The starting design is a 125-residue nanobody against a DUF2087 domain-containing protein from Oscillospiraceae. Every structure and binding outcome here is a computer prediction, not a measurement.

Target: MTAPELSAQEKERILRGAVSSLSPLRLKVLPSKTAKKLVVLEAVAELFYPGETYTQAEVNARLEEIYPDPVTLRRDLVDFHFLCRTSDGARYWRPEPMQK

Starting nanobody: QVQLQESGGGLVQAGGSLRLSCAASGGTSSVLAYGWFRQAPGKEREFVAASIVVLSRAYYADSVRGRFTISRDNAKNTVYLEMNSLKPEDTAVYYCAALEEGVPRLDGVGSYAFWGQGTQVTVSS

The predicted pose of the binder on its target:
């Protein structure tokens, strides 16, 4: 029994089901199933650039363009390590991608 | 219930390499991520690396970035930690852990419901 790794086509299917638009990215739903949510969060994280830092307000403003509940998105992005933050929440950044 | 068993620990000189294995069995289809943690004597268990199963993404603690690599072999249901350029401060018991649905932090000990027994890694100078 192998752990489920999603193919590029499976990820695309999940995204198409969750978005109203891919370019610009707009979510119609944030999936409740964690595996599907992770795919969406991966796509959302691409709106933040490696090597930049953001305040909480700047993160929320970018996420508000994508989904009406930016706080839920921001929390999930941090919880699953798509974004990092200082302990006081003053700064956010996207960790650099690691090779597999 | 997923069960995890680590192997591959041992004694190695500084600058050396080791590969740890974590054999996963049981309900592995429910695992969303595998993590490696370590605990040195007198210290708390700390995050080392994690692999999100459904994504091709790995995350590393800053102290091991560039030296350690987490990987998986789906055919063997095994998670690996390749450790290169080992330092005496890497000496610890290394634990494999599995994370399932609904857990908040990838690098948090409390996020992982299933743990192996640990394997000792000792790096001599």
């Amino acid at each position: 029994m192998t752990a489920p790794e999603l193919s590029a086509q499976e990820k695309e299917r999940i995204l198409r089901g969750a978005v109203s638009s891919l370019s610009p990215l707009r979510l119609k739903v944030l999936p409740s199933k964690t595996a599907k949510k992770l795919v969406v969060l991966e796509a959302v994280a691409e709106l933040f650039y490696p090597g930049e830092t953001y305040t909480q307000a700047e993160v929320n403003a970018r996420l508000e363009e994508i989904y009406p509940d930016p706080v839920t998105l921001r929390r999930d992005l941090v919880d699953f390590h798509f974004l990092c933050r200082t302990s006081d929440g003053a700064r956010y950044w996207r960790p650099e991608p690691m090779q597999k | 219930q997923v069960q995890l068993q680590e192997s591959g620990g041992g004694l190695v000189q500084a600058g050396g390499s080791l590969r740890l294995s974590c054999a996963a069995s049981g309900g592995t289809s429910s695992v969303l991520a595998y993590g490696w943690f370590r605990q040195a004597p007198g210290k708390e268990r700390e995050f080392v690396a994690a692999s999100i199963v459904v994504l091709s993404r790995a995350y590393y603690a800053d102290s091991v970035r560039g030296r350690f690599t987490i990987s998986r072999d789906n055919a063997k249901n095994t998670v690996y930690l390749e450790m290169n350029s080992l330092k005496p401060e890497d000496t610890a018991v290394y634990y494999c852990a599995a994370l399932e649905e609904g857990v908040p932090r990838l690098d948090g000990v409390g996020s992982y419901a299933f743990w192996g027994q640990g394997t000792q890694v000792t790096v001599s100078s």

Numbering runs sequentially along each chain, not by an antibody scheme. The nanobody's CDR2 lies across the target's N-terminal loop and helical surface: V54 pairs its backbone with target L6, L55 rests against target L38, V39, E42 and F82, and R57 forms a salt bridge with target E42. In CDR3, E101 hydrogen-bonds to target T34, and L106 pairs its backbone with target D79. CDR1 touches target M1 and T34. This design is the first running best.

## Mutant 1: V53→I, L55→I

With V53→I and L55→I in CDR2, predicted binding is essentially unchanged. V53 sits against target A3, while I53 only grazes A3 and E5. I55 keeps target L38 and F82 but trades V39 and E42 for K11, and binder R57 loses its salt bridge to E42. These similar hydrophobic side chains seem to rearrange the contacts without net gain, and the starting design stays.

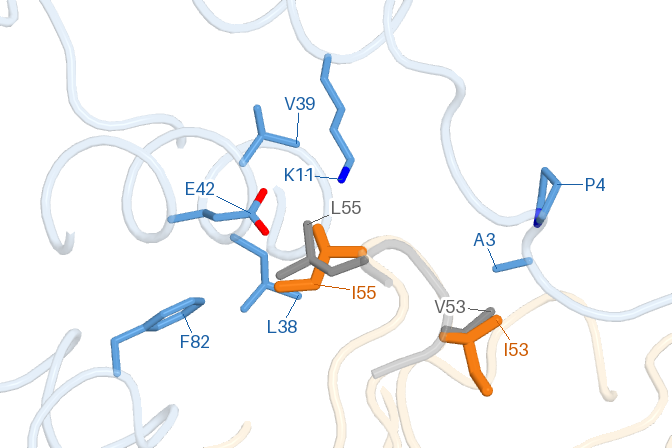
L55→I and V53→I near target A3, K11, L38, V39, E42 and F82, with old side chains gray, new ones orange and target residues blue. These views use one predicted model apiece and draw its polar contacts as dashes; only those that persist from model to model count as bonds in the text.

## Mutant 2: V54→Y, E101→N

Combining V54→Y in CDR2 with E101→N in CDR3 gives a poorer predicted binder. V54 fits against target L6 and A35, and E101 hydrogen-bonds to T34. The mutant cannot be placed reliably, so its contacts are unknown. Tyrosine may be too large for the valine's space, or the shorter, neutral asparagine may suit T34 less well.

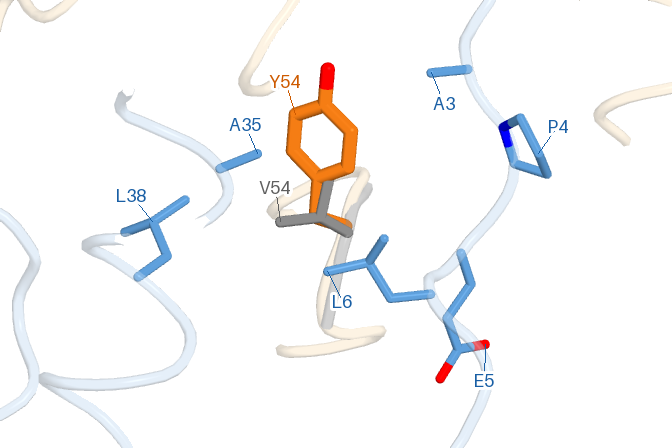
V54→Y beside target P4, E5, L6, A35 and L38.

## Mutant 3: S29→Y, E101→V

The mutant with S29→Y in CDR1 and E101→V is a poorer predicted binder than the start. S29 touches target M1, but no dependable pose shows where the tyrosine goes. Valine has no side-chain oxygen to accept hydrogen bonds from target T34, a plausible cost that cannot be separated from the CDR1 change.

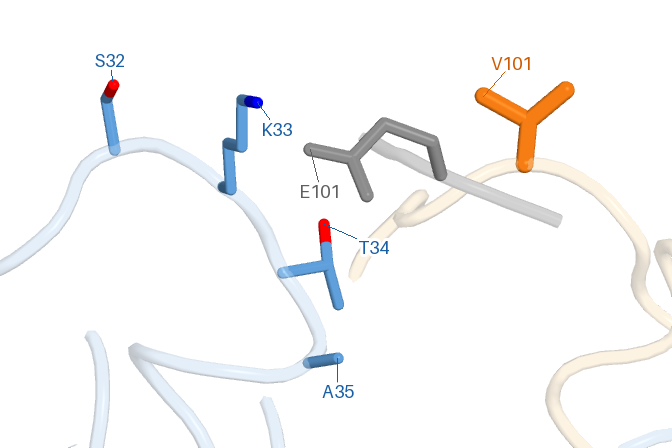
E101→V beside target S32, K33, T34 and A35.

## Mutant 4: G27→A, G102→P

G27→A in CDR1 and G102→P in CDR3 make a poorer predicted binder. G27 has no consistent target contact and G102 only brushes target T34, so lost contacts explain little, and the new pose is uncertain. Glycine permits backbone shapes that other residues resist, and proline also removes a backbone NH, so either loop may be distorted.

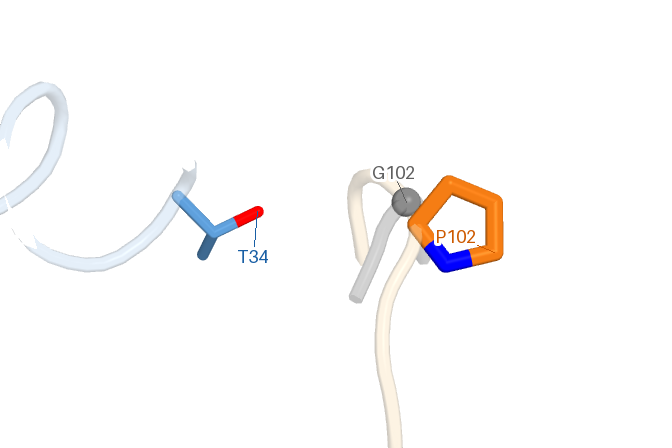
G102→P next to target T34.

## Mutant 5: V54→I, E101→D

The pair V54→I and E101→D yields a better predicted binder. I54 keeps the backbone bond to target L6 and the contacts with L6 and A35, and now reaches L38. The shorter D101 keeps the hydrogen bonds to T34 and adds contact with K33. Elsewhere, binder L32 meets target A35, V103 bonds through its backbone to T34 and R105 forms a salt bridge with D79, though L55 loses V39.

An extra carbon may fill the hydrophobic space better, and a shorter acid may draw CDR3 closer. Both mutations are carried into the new running best.

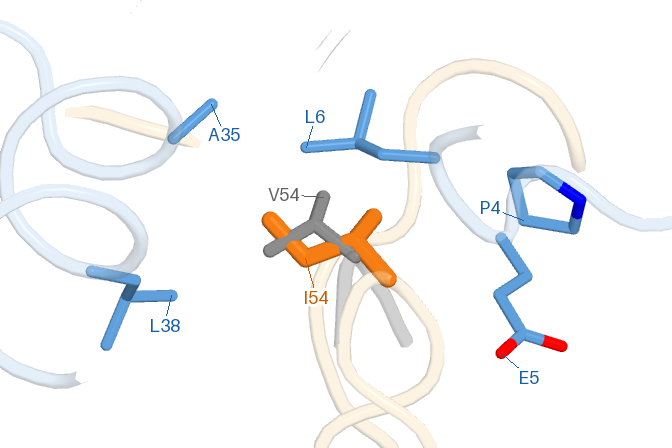
V54→I among target P4, E5, L6, A35 and L38.

## Mutant 6: V31→Y, E100→D

Adding V31→Y in CDR1 and E100→D in CDR3 produces a far poorer predicted binder. Neither original residue holds a steady contact with the target, and the mutant has no trustworthy pose. The contacts do not explain the drop; an effect on loop shape is possible.

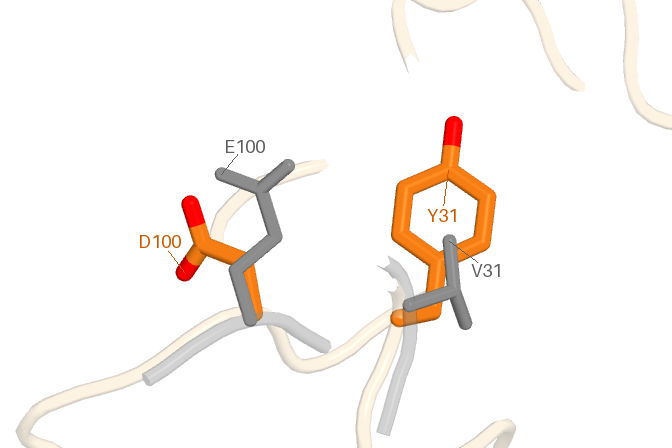
V31→Y and E100→D, with no target residue close enough to draw.

## Mutant 7: I54→V, L55→F

With I54→V and L55→F in CDR2, the design is a much poorer predicted binder, and its placement becomes uncertain. I54 contacts target L6, A35 and L38, and L55 contacts L38, E42 and F82. Valine at 54 is compatible with the starting pose, so suspicion falls more on the rigid phenylalanine ring crowding the leucine's site, though the reversion may also cost something.

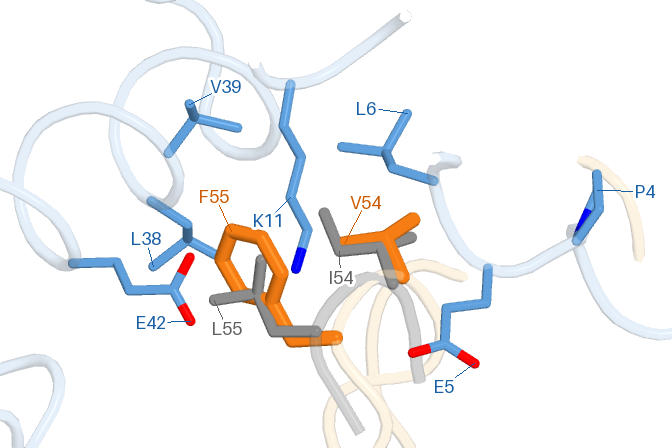
L55→F and I54→V near target L6, K11, L38, V39 and E42.

## Mutant 8: V31→I, R105→G

V31→I in CDR1 with R105→G in CDR3 is neither a better nor a poorer predicted binder. I31 lightly touches target A3, where valine has no steady contact. G105 gives up the arginine's salt bridge to D79 and only skims D79 and F80. That bridge appears dispensable here, unless the isoleucine offsets its loss. Mutant 5 remains the running best.

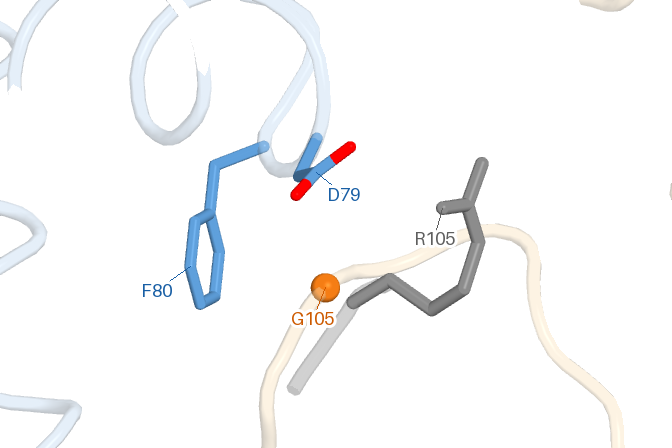
R105→G near target D79 and F80.

## Mutant 9: R57→L, L106→F

A far poorer predicted binder results from R57→L in CDR2 and L106→F in CDR3. In the running best, R57 leans on target F82, while L106 touches F80 and pairs its backbone with D79. The mutant's pose is unresolved. Removing a positive charge near target E42 could hurt, as could a larger ring beside the backbone pairing.

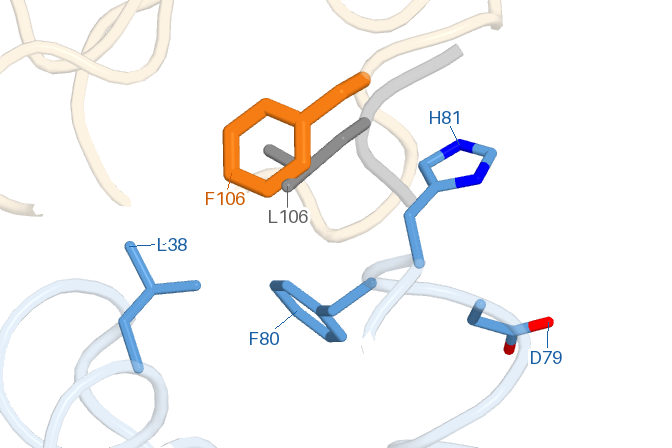
L106→F near target L38, D79, F80 and H81.

## Mutant 10: V31→Y, Y59→V

Together, V31→Y in CDR1 and Y59→V in CDR2 make a far better predicted binder. Unlike the valine, Y31 forms backbone hydrogen bonds with target M1 and A3. V59 keeps the tyrosine's contact with target H81. Binder S30 gains contact with A3, framework F47 reaches H81, and L55 recovers V39.

Since the new bonds use the backbone, tyrosine may act by shaping CDR1, while the smaller residue at 59 may let H81 settle against the framework. V31→Y also appears in mutant 6, so its effect seems to depend on its partner, and neither mutation earns sole credit. Both enter the running best.

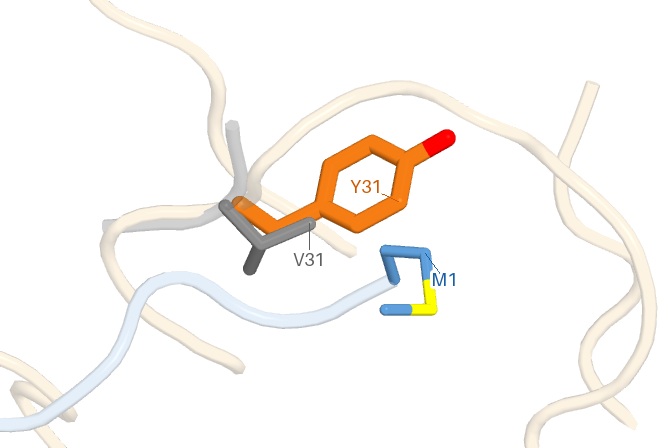
V31→Y beside target M1.

## Mutant 11: V53→R, D101→S

V53→R in CDR2 plus D101→S in CDR3 is a much poorer predicted binder. V53 rests on target T2, whereas arginine only grazes A3, P4 and E5. D101 hydrogen-bonds to the T34 side chain and the backbone of T34 and A35; serine scarcely reaches T34. Binder S30 and Y31 also lose their hold on A3, and binder Y34 loses a hydrogen bond to target T2. Both regions appear to loosen.

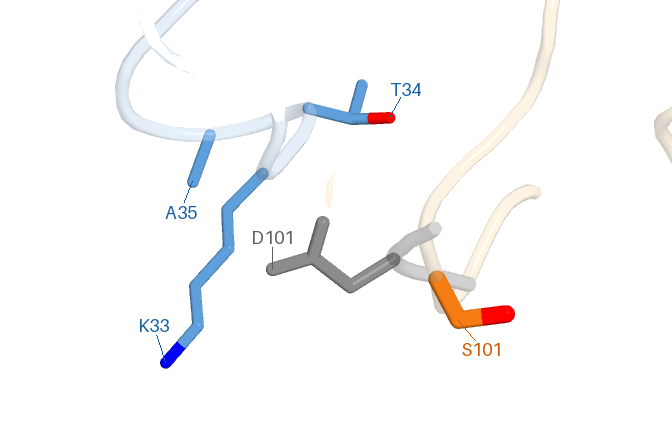
D101→S beside target K33, T34 and A35.

## Mutant 12: T28→V, D107→Y

Introducing T28→V in CDR1 and D107→Y in CDR3 gives a far poorer predicted binder. Either residue at 28 just brushes target M1. D107 hydrogen-bonds to target H81, but tyrosine bonds to D79 instead. The salt bridges from binder R57 to E42 and R105 to D79 disappear, as does the bond from binder Y34 to T2. The bulky ring is the likelier cause, since the contacts at 28 hardly change.

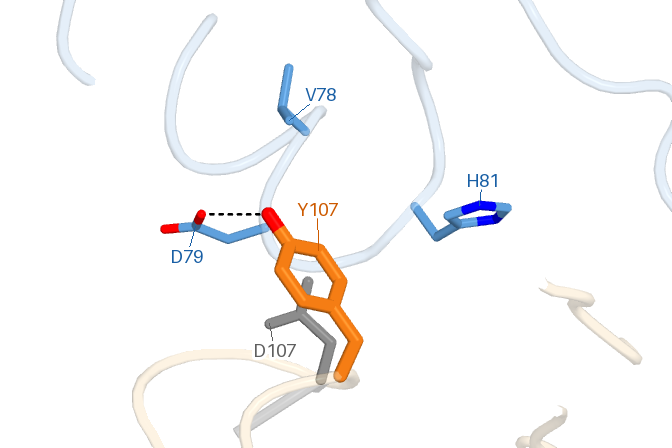
D107→Y near target V78, D79 and H81.

## Mutant 13: I52→V, D101→L

The design is a much poorer predicted binder with I52→V in CDR2 and D101→L. The shorter V52 nearly loses the isoleucine's contact with target L38. Leucine at 101 cannot make aspartate's hydrogen bonds to T34 and A35, which probably leaves those backbone groups without a partner. Binder R57 also exchanges its E42 salt bridge for a bond to the H81 backbone.

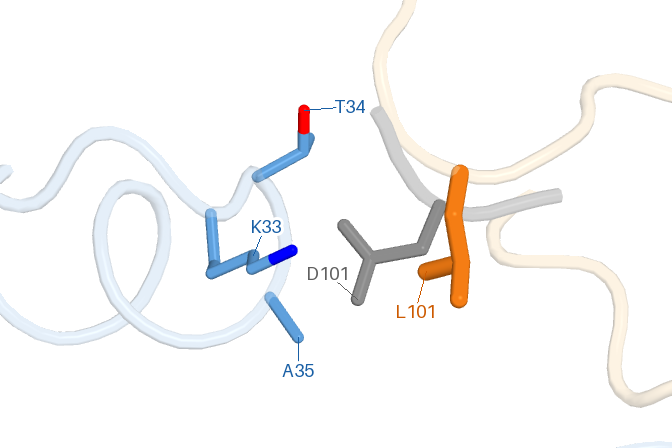
D101→L beside target K33, T34 and A35.

## Mutant 14: Y31→A, R105→L

Y31→A and R105→L leave a far poorer predicted binder. A31 retains the backbone bonds to target M1 and A3, and L105 still touches D79 but cannot form the salt bridge. Because mutant 8 tolerates losing that bridge, the contacts do not fully explain the drop. Tyrosine may support CDR1, or a hydrophobic leucine may sit badly beside the acidic D79.

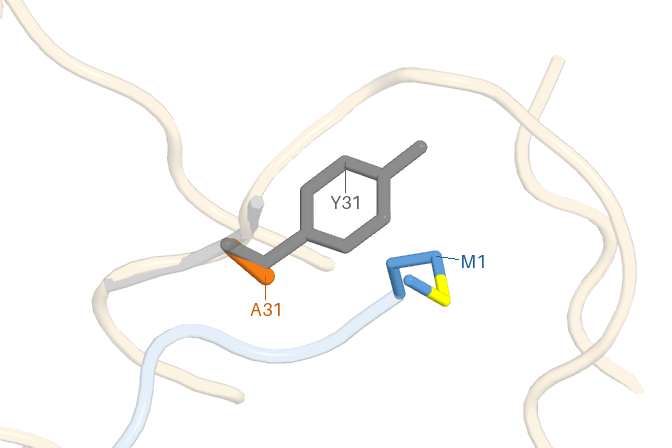
Y31→A beside target M1.

## Mutant 15: L55→Y, R105→Y

Tyrosines at both positions, L55→Y in CDR2 and R105→Y in CDR3, give a much poorer predicted binder with no reliable pose. L55 nestles among target L38, V39, E42 and F82, and R105 pairs with D79. Read alongside mutant 7, this suggests that an aromatic ring fits poorly at 55, although the change at 105 may contribute.

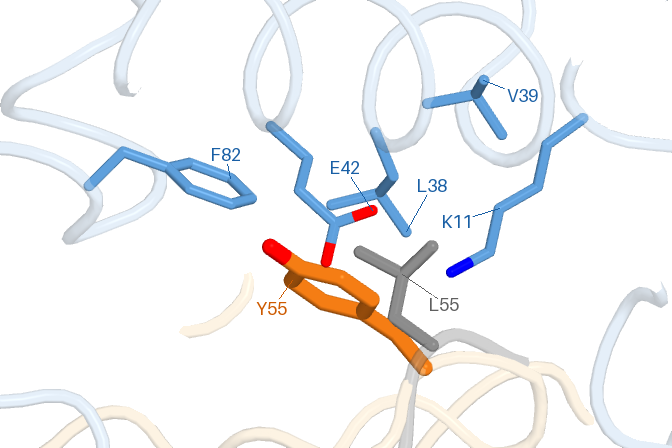
L55→Y, laid onto the earlier design's pose, near target K11, L38, V39, E42 and F82.

## Mutant 16: Y31→I, R57→Y

Pairing Y31→I with R57→Y makes a poorer predicted binder. I31 loses the backbone bonds to target M1 and A3 and only grazes A3. Neighboring contacts go too: binder S30 leaves A3, and binder Y34 and V53 leave T2. Y57 keeps target F82 but has no charge to pair with E42. A looser N-terminus and the missing salt bridge could each matter.

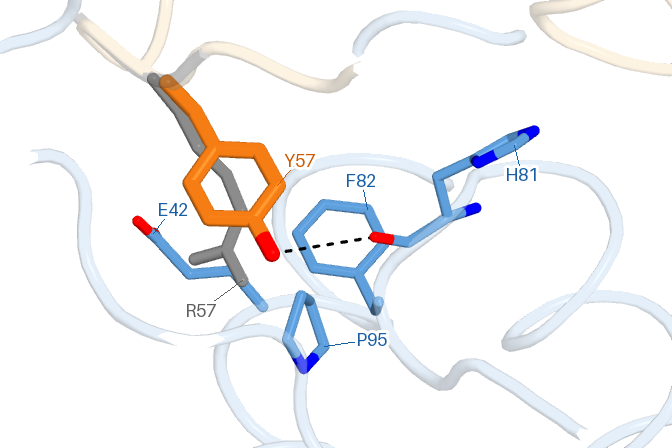
R57→Y near target E42, H81, F82 and P95.

## Mutant 17: I54→Q, D107→L

A far poorer predicted binder comes from I54→Q in CDR2 and D107→L in CDR3. Q54 preserves the backbone bond to target L6 but leaves A35 and L38 for A3, as might be expected of a polar side chain at a hydrophobic site. L107 touches H81 without hydrogen-bonding to it. Binder S30 and Y31 lose A3, and L32 moves from A35 to F80. New bonds from binder R57 and R65 to the backbone of target H81 and E96 apparently do not compensate.

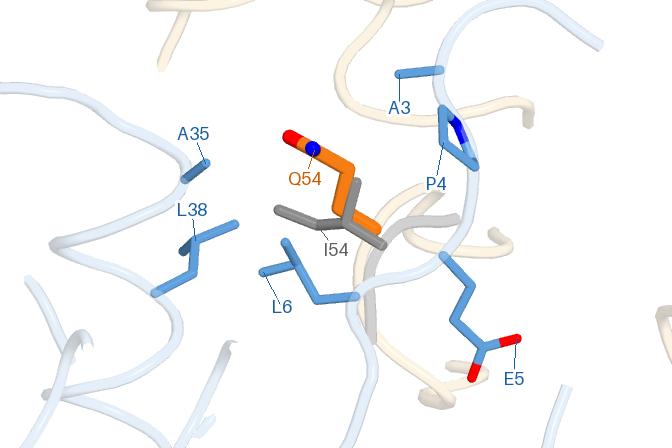
I54→Q among target A3, P4, E5, L6, A35 and L38.

## The final design

The best design overall is mutant 10, carrying V31→Y, V54→I, Y59→V and E101→D. It is a far better predicted binder than the start, and its interface is modelled with confidence.

Final nanobody: QVQLQESGGGLVQAGGSLRLSCAASGGTSSYLAYGWFRQAPGKEREFVAASIVILSRAVYADSVRGRFTISRDNAKNTVYLEMNSLKPEDTAVYYCAALEDGVPRLDGVGSYAFWGQGTQVTVSS

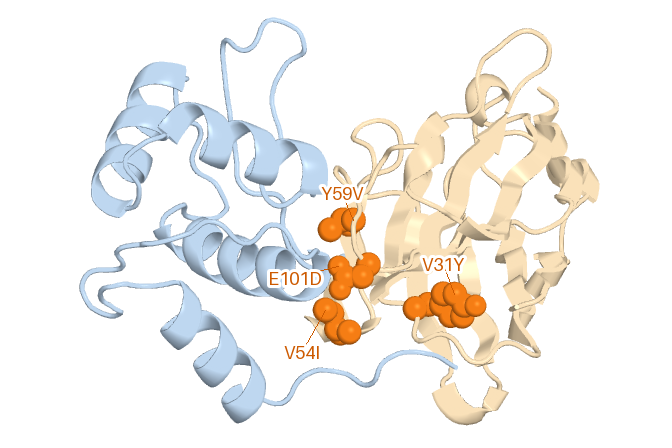
The whole final complex, with the target pale blue, the binder pale orange and side chains that differ from the start as orange spheres.

## What this target wants

Since every mutant combines mutations, preferences at single positions are inferences. The predictions favor medium-sized aliphatic side chains in CDR2: isoleucines at 52 and 54 against target L38, and leucine at 55 against L38, V39 and F82. At 101 they favor a short acid that accepts hydrogen bonds from the T34 and A35 backbone. Arginine at 57 complements target E42, and aspartate at 107 gives H81 a polar partner.

Backbone pairing also carries the interface: binder 54 with target L6, 106 with D79, and 31 with M1 and A3. The favored combination has tyrosine at 31 together with a small valine at 59. Arginine at 105 suits D79, though its salt bridge may be optional.

The predictions disfavor designs with aromatic rings at 54, 55, 106 or 107, glutamine at 54, arginine at 53, proline at 102, or an uncharged residue at 57 or 101.